Mutating a nanobody against the flavin reductase HsaB

The target was HsaB, the reductase subunit of a Streptomyces flavin-dependent monooxygenase: MAVGPEAFREFFGSVPTAVAVVTTVGPDGRPLGFTCNAFCSVSLDPALLLVSVDEGSRTLPAVLGSEAFALHLLSAEGGEKLARTFAGRSDWKFDGVAWRRGETVPDCPVLLDGVLAHVECTLERSILAGDHRLLIGRMEQVRMREETRPLLYRRGAFGAWGAAVAETAARP

The starting nanobody, numbered sequentially along its chain, was: QVQLQESGGGLVQAGGSLRLSCAASGSSIENNVAGWYRQAPGKQREFVAISFRGGTMIAGSVKGRFTISRDNAKNTVYLQMNSLEPEDTAVYYCNVRTNDGRYWGQGTQVTVSA

A model of the two together, with the target as the first chain:
């Protein structure tokens, strides 16, 4: 018996996730991006990560064409606005968003505010898996920002890394 | 293990058209990313177009003039090139990106005379 959509969504909805924005460049140089919480580490040597993307994503063609993307871990301070902006379907997502060109070739937009870290990637593999495509990215450049709390997402709600962990982390 | 055979290149006058074909064997293109890249003398190989199950992407420099399509039953991807310009002169390479890696054809020459 196959797992239905309701059970699938309930199971994964219970998992708290970090939130990211993935950016890339279109064939005309236009910046593009989308909000994502389906990413994880894949390999240390070579350094690889994974992003799972809906096969019908409006941004996916640009990632496949440019063969590059940048993944931005969102901070609790300012990250929610970015998450909502890049989850929408607007053609003007980058209006009012501070960004610069990345350092890797091919370069991708690097978001300047609301981000606790980012990684610039080149596309290593593309794997169709059901209704999603798994993008394996080779990590070319990692930039950690000043320490901030990560933006979290669970059951349709944004949150922050909680105080309870801070209490248990106290030294004896 | 994936073999790619390009055809359809040649010499054409500016404003003309060519249709490139890339026949694949050893793996189905249906679930893979298949497309075209080109390399002019003295330049790096550059993206032209891709086709995959979720859609297509075409380079800005050729948008409106080139169209990519595919025929899964014939395991073949096509590049229709219209309104050709001398700057389109290059060796055109078919590319298929599978789960296991990236495969290239040997290339077909397209030469556009003024």

All structures and binding effects described here were computed, not measured.

The first mutant combined p.Phe52Lys and p.Met57Val in the nanobody's CDR2. Phe52 had rested against the target's Glu55, Leu60, Pro61 and Leu64, and Met57 against its Pro27, Pro61 and Ala62. Under these mutations, the interface was predicted to become far weaker. The mutant could not be placed reliably on the target, and the starting design remained the baseline. A charge and a shorter side chain probably suited this largely nonpolar patch poorly, although their effects could not be separated.

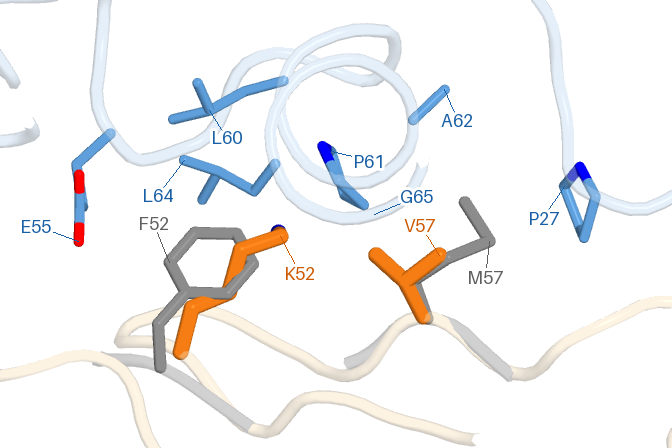
Mutations p.Phe52Lys and p.Met57Val are laid onto the earlier pose, with old side chains in gray, new ones in orange, and target residues including Pro27, Leu60, Pro61 and Leu64 in blue. These views use one predicted model apiece and draw its polar contacts as dashes; the text goes by what most predictions agree on, which may be fewer bonds.

In CDR3, p.Asn99His replaced an asparagine that lay against the target's Ile127. When it was modeled, the complex was about as stable as before. His99 made a backbone hydrogen bond to the target's Arg125 in place of that packing, possibly an even trade. The baseline kept Asn99.

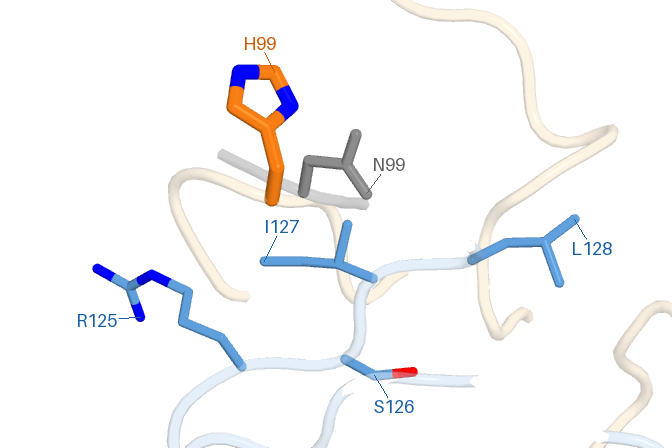
Mutation p.Asn99His is shown with target residues Arg125, Ser126, Ile127 and Leu128.

The mutation p.Arg97Lys altered a CDR3 arginine that formed a salt bridge with the target's Glu67, touched its Leu123 and hydrogen-bonded to its Glu124 backbone. Relative to the baseline, predicted binding improved, and Lys97 was carried forward. The lysine kept the salt bridge and packed against Glu67. Elsewhere, the nanobody's Arg102 gained a hydrogen bond to the target's Leu123 backbone, while framework Tyr37 lost its bond to Glu67. A smaller positive group may have fitted more comfortably beside this carboxylate.

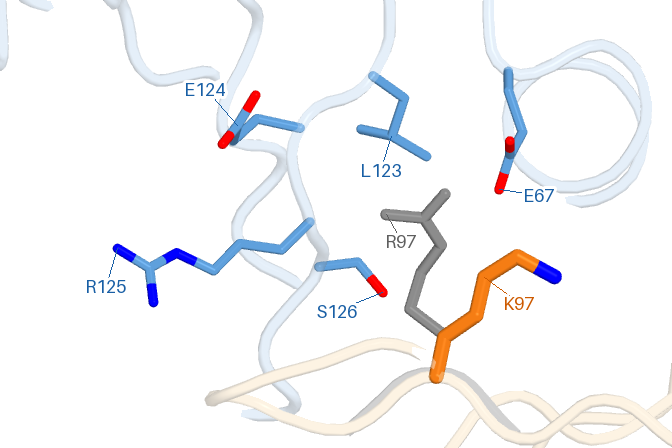
Mutation p.Arg97Lys is shown with target residues Glu67, Leu123 and Glu124.

The next mutant paired p.Phe52Leu with p.Lys97Gln, changing the ring that covered the target's Glu55, Leu60, Pro61 and Leu64 and the lysine that paired with its Glu67. Under this pair, the modeled interface became weaker, and neither mutation was kept. Leu52 retained the nonpolar contacts but no longer reached Glu55, and Gln97 only grazed the target. The nanobody's Gly54 also lost its hydrogen bond to Glu55, though the nanobody's Phe47, Ile50 and Arg53 gained contacts. The lost salt bridge, the smaller side chain at position 52, or both could have been responsible.

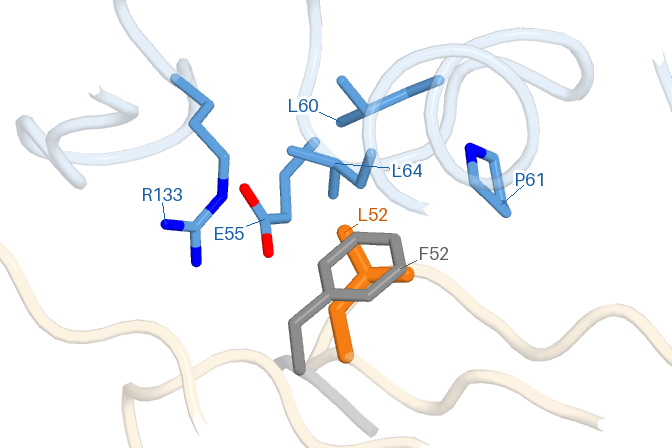
Mutation p.Phe52Leu is shown with target residues Glu55, Leu60, Pro61 and Leu64.

In CDR2, p.Gly54Thr added a side chain to a glycine whose backbone hydrogen-bonded to the target's Glu55. When it was modeled, the complex was greatly destabilized, so the baseline stood. Yet Thr54 packed against Glu55 and bonded to its backbone, and the nanobody's Tyr37 and Arg53 gained polar contacts. These gains did not explain the result. The loop may have needed a backbone shape that glycine adopts more easily than other residues.

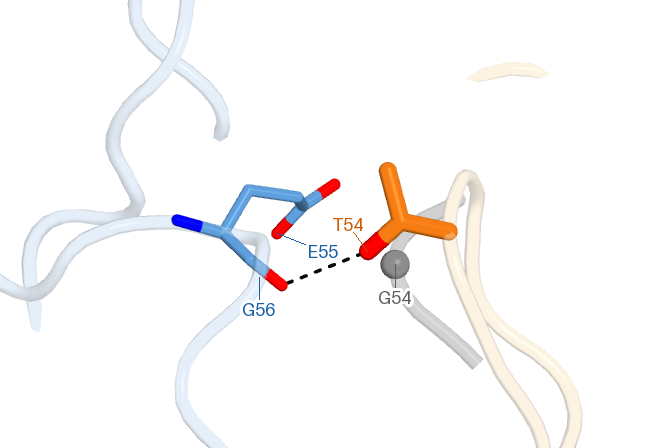
Mutation p.Gly54Thr is shown with target residues Glu55 and Gly56.

The mutation p.Gly54Leu put a larger, nonpolar side chain at the same position beside the target's Glu55. Compared with the baseline, computed binding deteriorated sharply, and the mutant was set aside. Leu54 leaned on Glu55 without the glycine's hydrogen bond, while neighboring Arg53 gained a salt bridge to Glu55 and a bond to the target's Gly130 backbone. Again, added contacts apparently could not make up for losing glycine.

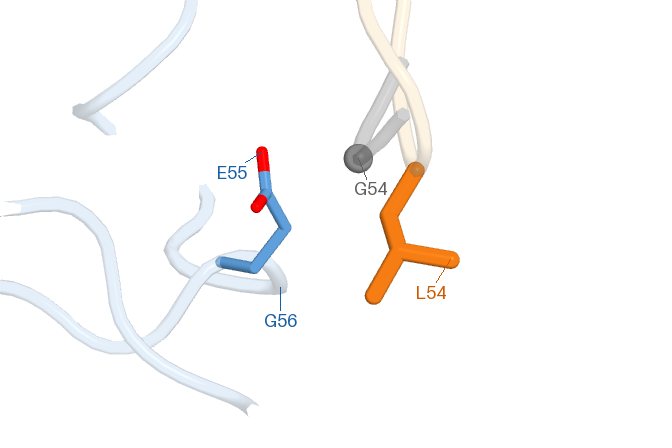
Mutation p.Gly54Leu is shown with target residues Glu55 and Gly56.

With p.Gly54Arg, that glycine gave way to a long side chain opposite in charge to the target's Glu55. Under this mutation, the interface was predicted to weaken, though less severely than with threonine or leucine. Arg54 packed against Glu55 but formed no salt bridge. Polar, nonpolar and charged replacements had all fared worse, which suggested that flexibility or small size mattered here. Gly54 stayed.

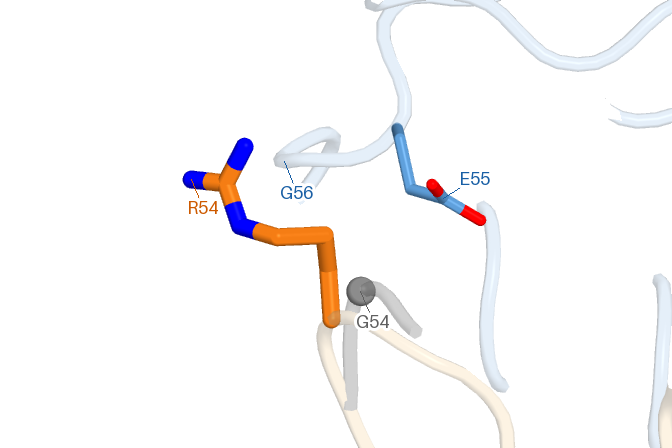
Mutation p.Gly54Arg is shown with target residues Glu55 and Gly56.

Back in CDR3, p.Arg102Phe removed an arginine that made a salt bridge with the target's Glu67 and hydrogen bonds to the backbone of its Leu123 and Glu124. When this was modeled, the complex was stabilized, and the mutant became the baseline. Phe102 lay against Glu67 and along the target strand from Leu123 to Ser126. The nanobody's Tyr37 and Lys97 gained hydrogen bonds to the target backbone at Gly65 and Leu64, respectively. Broad packing by a flat ring was probably worth more than the arginine's polar contacts, especially with Lys97 already balancing the charge of Glu67.

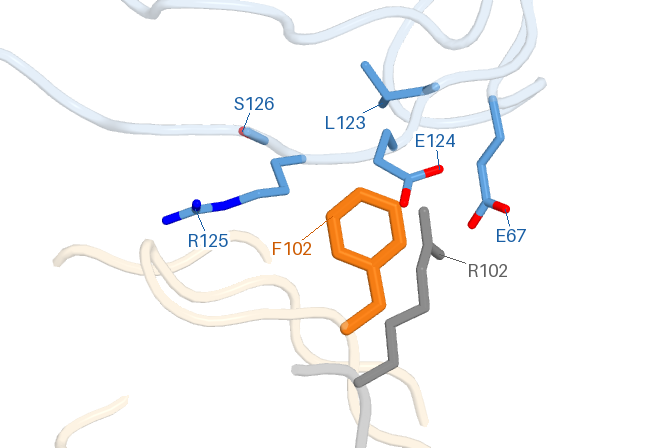
Mutation p.Arg102Phe is shown with target residues Glu67 and Leu123 through Ser126.

In CDR1, p.Asn31Ser shortened a residue that rested on the target's Leu128. Relative to the baseline, predicted binding persisted almost unchanged. Ser31 only brushed the target's Leu128 and Arg133, so the original contact seemed to contribute little. The mutation was not adopted.

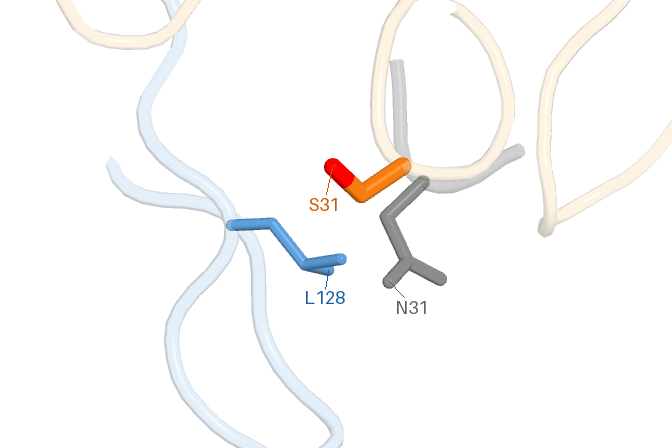
Mutation p.Asn31Ser is shown with target residue Leu128.

Another mutant combined p.Ala34Val in CDR1 with p.Gly55Arg in CDR2, at positions that had made no consistent contact with the target. Under these mutations, the computed interface became stronger, and both were carried forward. Val34 still made no lasting contact, whereas Arg55 hydrogen-bonded to the target backbone at Glu55 and Ser57 and packed against its Gly56 and Pro61. The nanobody's Tyr37 and Ile50 gained contact with the target's Gly65, while Phe52 lost contact with its Glu55. The arginine's reach was the more obvious explanation, but this mutant could not exclude an indirect contribution from Val34.

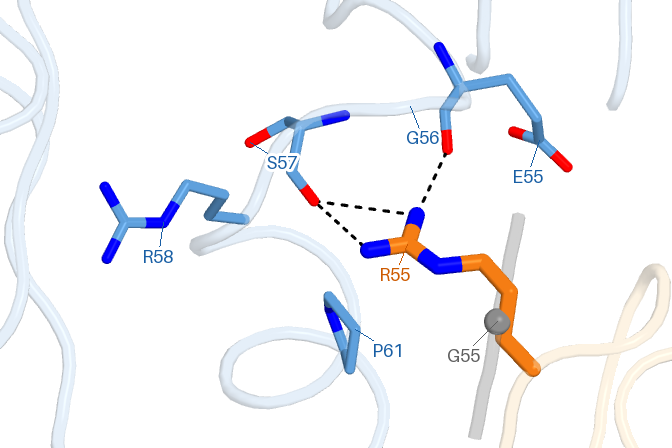
Mutation p.Gly55Arg is shown with target residues Glu55, Gly56, Ser57 and Pro61.

The mutation p.Asp100Glu lengthened an acidic CDR3 residue that only skimmed the target's Arg125. When it was modeled, the stability of the complex was essentially unaffected, and Asp100 was retained. Glu100 was just as marginal a contact, and the nanobody's Ile50 lost its packing on the target's Pro61 and Gly65 at no evident cost. Preserving the negative charge may have made the swap tolerable.

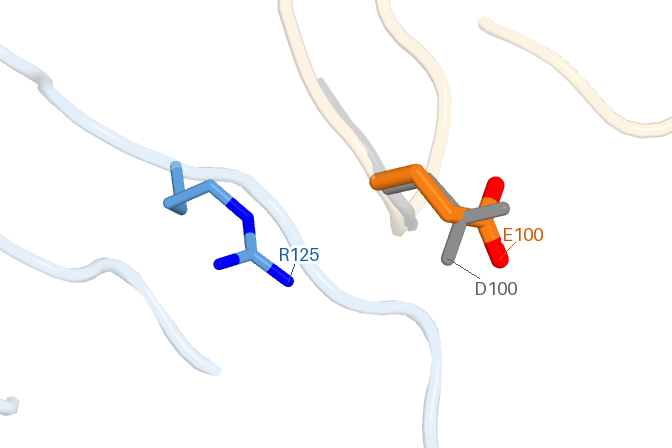
Mutation p.Asp100Glu is shown with target residue Arg125.

Next, p.Arg55Ser replaced the CDR2 arginine that reached the target's Glu55, Gly56, Ser57 and Pro61. Against the baseline, predicted binding deteriorated, so Arg55 stayed. Ser55 had no stable contact with the target, and the nanobody's Arg53 came away from the target's Leu128. Because Val34 was present in both designs, this comparison supported a contribution from the arginine itself, probably through its hydrogen bonds and packing.

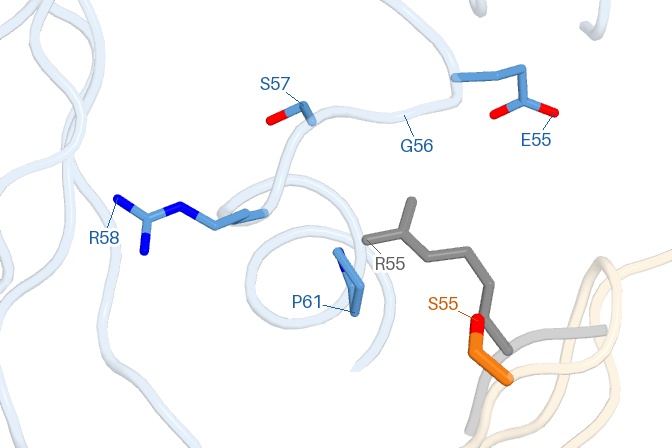
Mutation p.Arg55Ser is shown with target residues Glu55, Gly56, Ser57 and Pro61.

Nearby, p.Arg53Lys exchanged a CDR2 arginine lying against the target's Leu128 for another positive residue. Under this mutation, the modeled interface became neither clearly stronger nor weaker. Lys53 packed against the target's Glu55 instead, suggesting that either long, basic side chain could find a comparable contact. The baseline did not change.

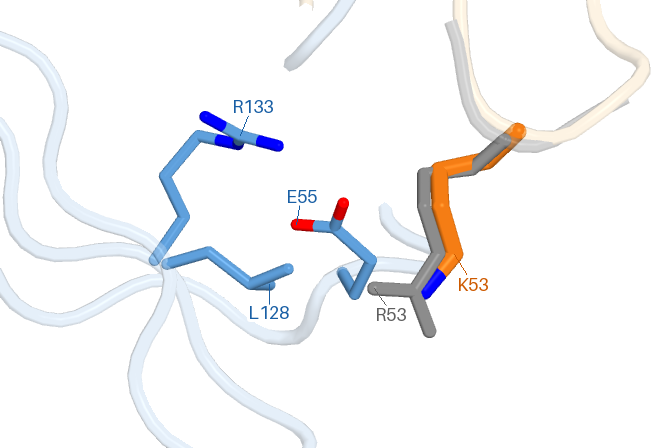
Mutation p.Arg53Lys is shown with target residues Glu55, Leu128 and Arg133.

In CDR3, p.Thr98Ala trimmed a threonine in only glancing contact with the target's Ser126. When it was modeled, the complex was about equally stable. Ala98 remained at the fringe of the interface, and adjacent Lys97 picked up packing on the target's Leu64. The threonine side chain appeared to matter little, but with no clear gain the mutation was not kept.

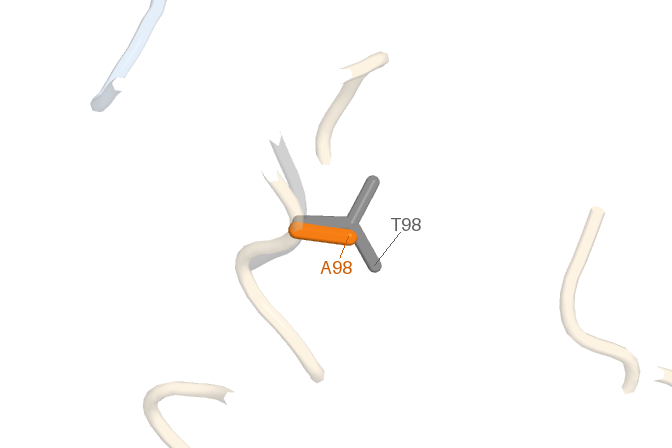
Mutation p.Thr98Ala is shown, with no target residue near enough to be drawn.

The following mutant joined p.Met57Glu in CDR2 with p.Asn95Tyr in CDR3. Met57 had covered the target's Pro27, Pro61 and Ala62, while Asn95 scarcely reached its Glu67. Relative to the baseline, expected binding deteriorated greatly. No dependable binding arrangement emerged, and both mutations were dropped. A carboxylate on a nonpolar patch or a bulky ring at the base of CDR3 could each have been disruptive, and the pair did not reveal which mattered.

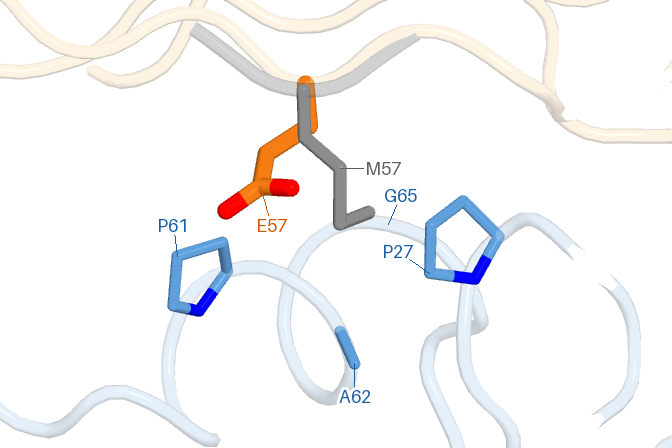
Mutation p.Met57Glu is laid onto the earlier pose, with target residues Pro27, Pro61, Ala62 and Gly65.

With p.Lys97Tyr, an aromatic residue replaced the CDR3 lysine that packed against the target's Glu67, formed a salt bridge with it and hydrogen-bonded to the target's Leu64 backbone. Under this mutation, the interface was predicted to become far weaker, and the baseline kept Lys97. Tyr97 touched and hydrogen-bonded to both target residues but could not form the salt bridge. Together with the arginine and glutamine variants, this suggested that Glu67 favored a positively charged partner here.

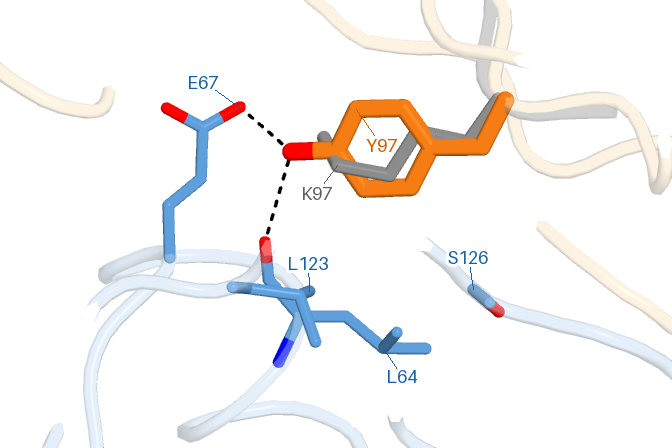
Mutation p.Lys97Tyr is shown with target residues Leu64, Glu67, Leu123 and Ser126.

The single mutation p.Asn95Ser then put a smaller polar residue in place of the CDR3 asparagine near the target's Glu67. When it was modeled, the complex was strongly destabilized, and Asn95 stayed. The mutant lacked a reliable placement on the target. The asparagine's faint contact did not account for so large an effect, so it may have supported the shape of CDR3. The result also cautioned against blaming Glu57 alone for the loss seen when it was paired with Tyr95.

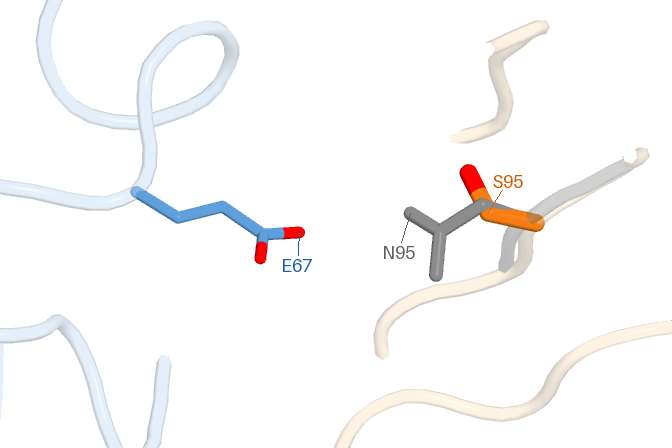
Mutation p.Asn95Ser is laid onto the earlier pose, with target residue Glu67.

The mutation p.Asp100Gln put a neutral amide in place of the CDR3 aspartate that lightly touched the target's Arg125. Compared with the baseline, predicted binding deteriorated sharply, and Asp100 was retained. Gln100 grazed Arg125 much as before, so direct contacts offered no explanation. Since the similarly sized glutamate had been tolerated, the negative charge probably mattered, perhaps through longer-range attraction to Arg125 or an effect on the loop itself.

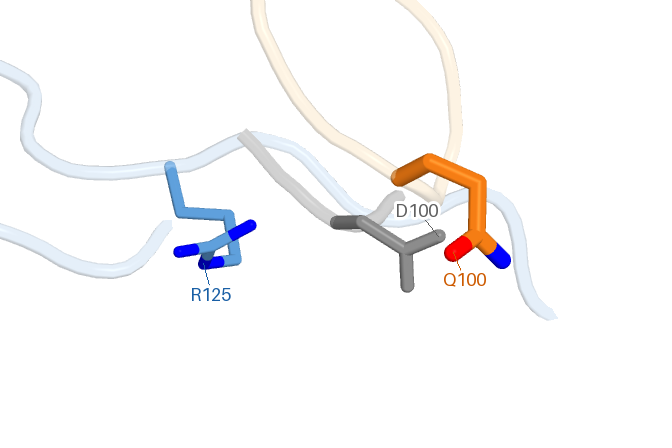
Mutation p.Asp100Gln is shown with target residue Arg125.

The best design overall carried p.Ala34Val, p.Gly55Arg, p.Arg97Lys and p.Arg102Phe. It was predicted to bind far better than the starting nanobody, and its interface was modeled with confidence. Its sequence was: QVQLQESGGGLVQAGGSLRLSCAASGSSIENNVVGWYRQAPGKQREFVAISFRGRTMIAGSVKGRFTISRDNAKNTVYLQMNSLEPEDTAVYYCNVKTNDGFYWGQGTQVTVSA

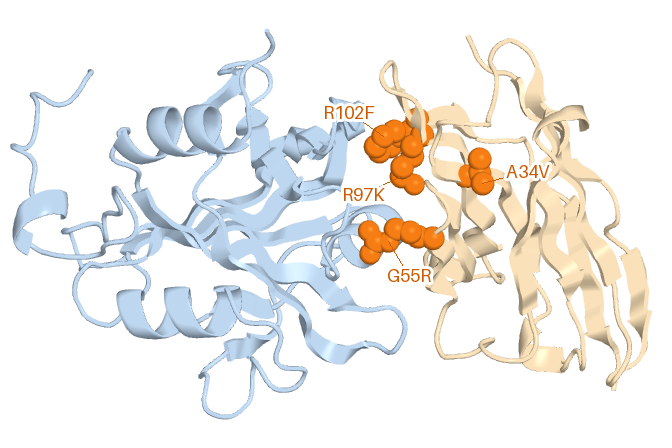
The whole final complex is shown with the target in pale blue, the nanobody in pale orange and the side chains that differ from the start as orange spheres.

The predictions favored a binder that covered the target's helix from Leu60 to Gly65 with nonpolar side chains, here Val33, Phe47, Ile50, Phe52 and Met57, with Tyr37 adding hydrogen bonds. Around that patch, they favored a positive residue at nanobody position 97 to pair with the target's Glu67, preferably lysine, an aromatic ring at 102 along the target strand from Leu123 to Ser126, and an arginine at 55 to reach the target backbone at Glu55 and Ser57. They also favored keeping the nanobody's Gly54, Asn95 and an acidic residue at 100, although their direct contacts were modest. Positions 31, 53, 98 and 99 each tolerated the one substitution tried. The changes to avoid, by these predictions, were adding a side chain at 54, shortening Arg55, replacing Asn95 and removing the charge at 97 or 100. Charged or smaller residues at 52 and 57 also looked unfavorable, though they were tested only in double mutants.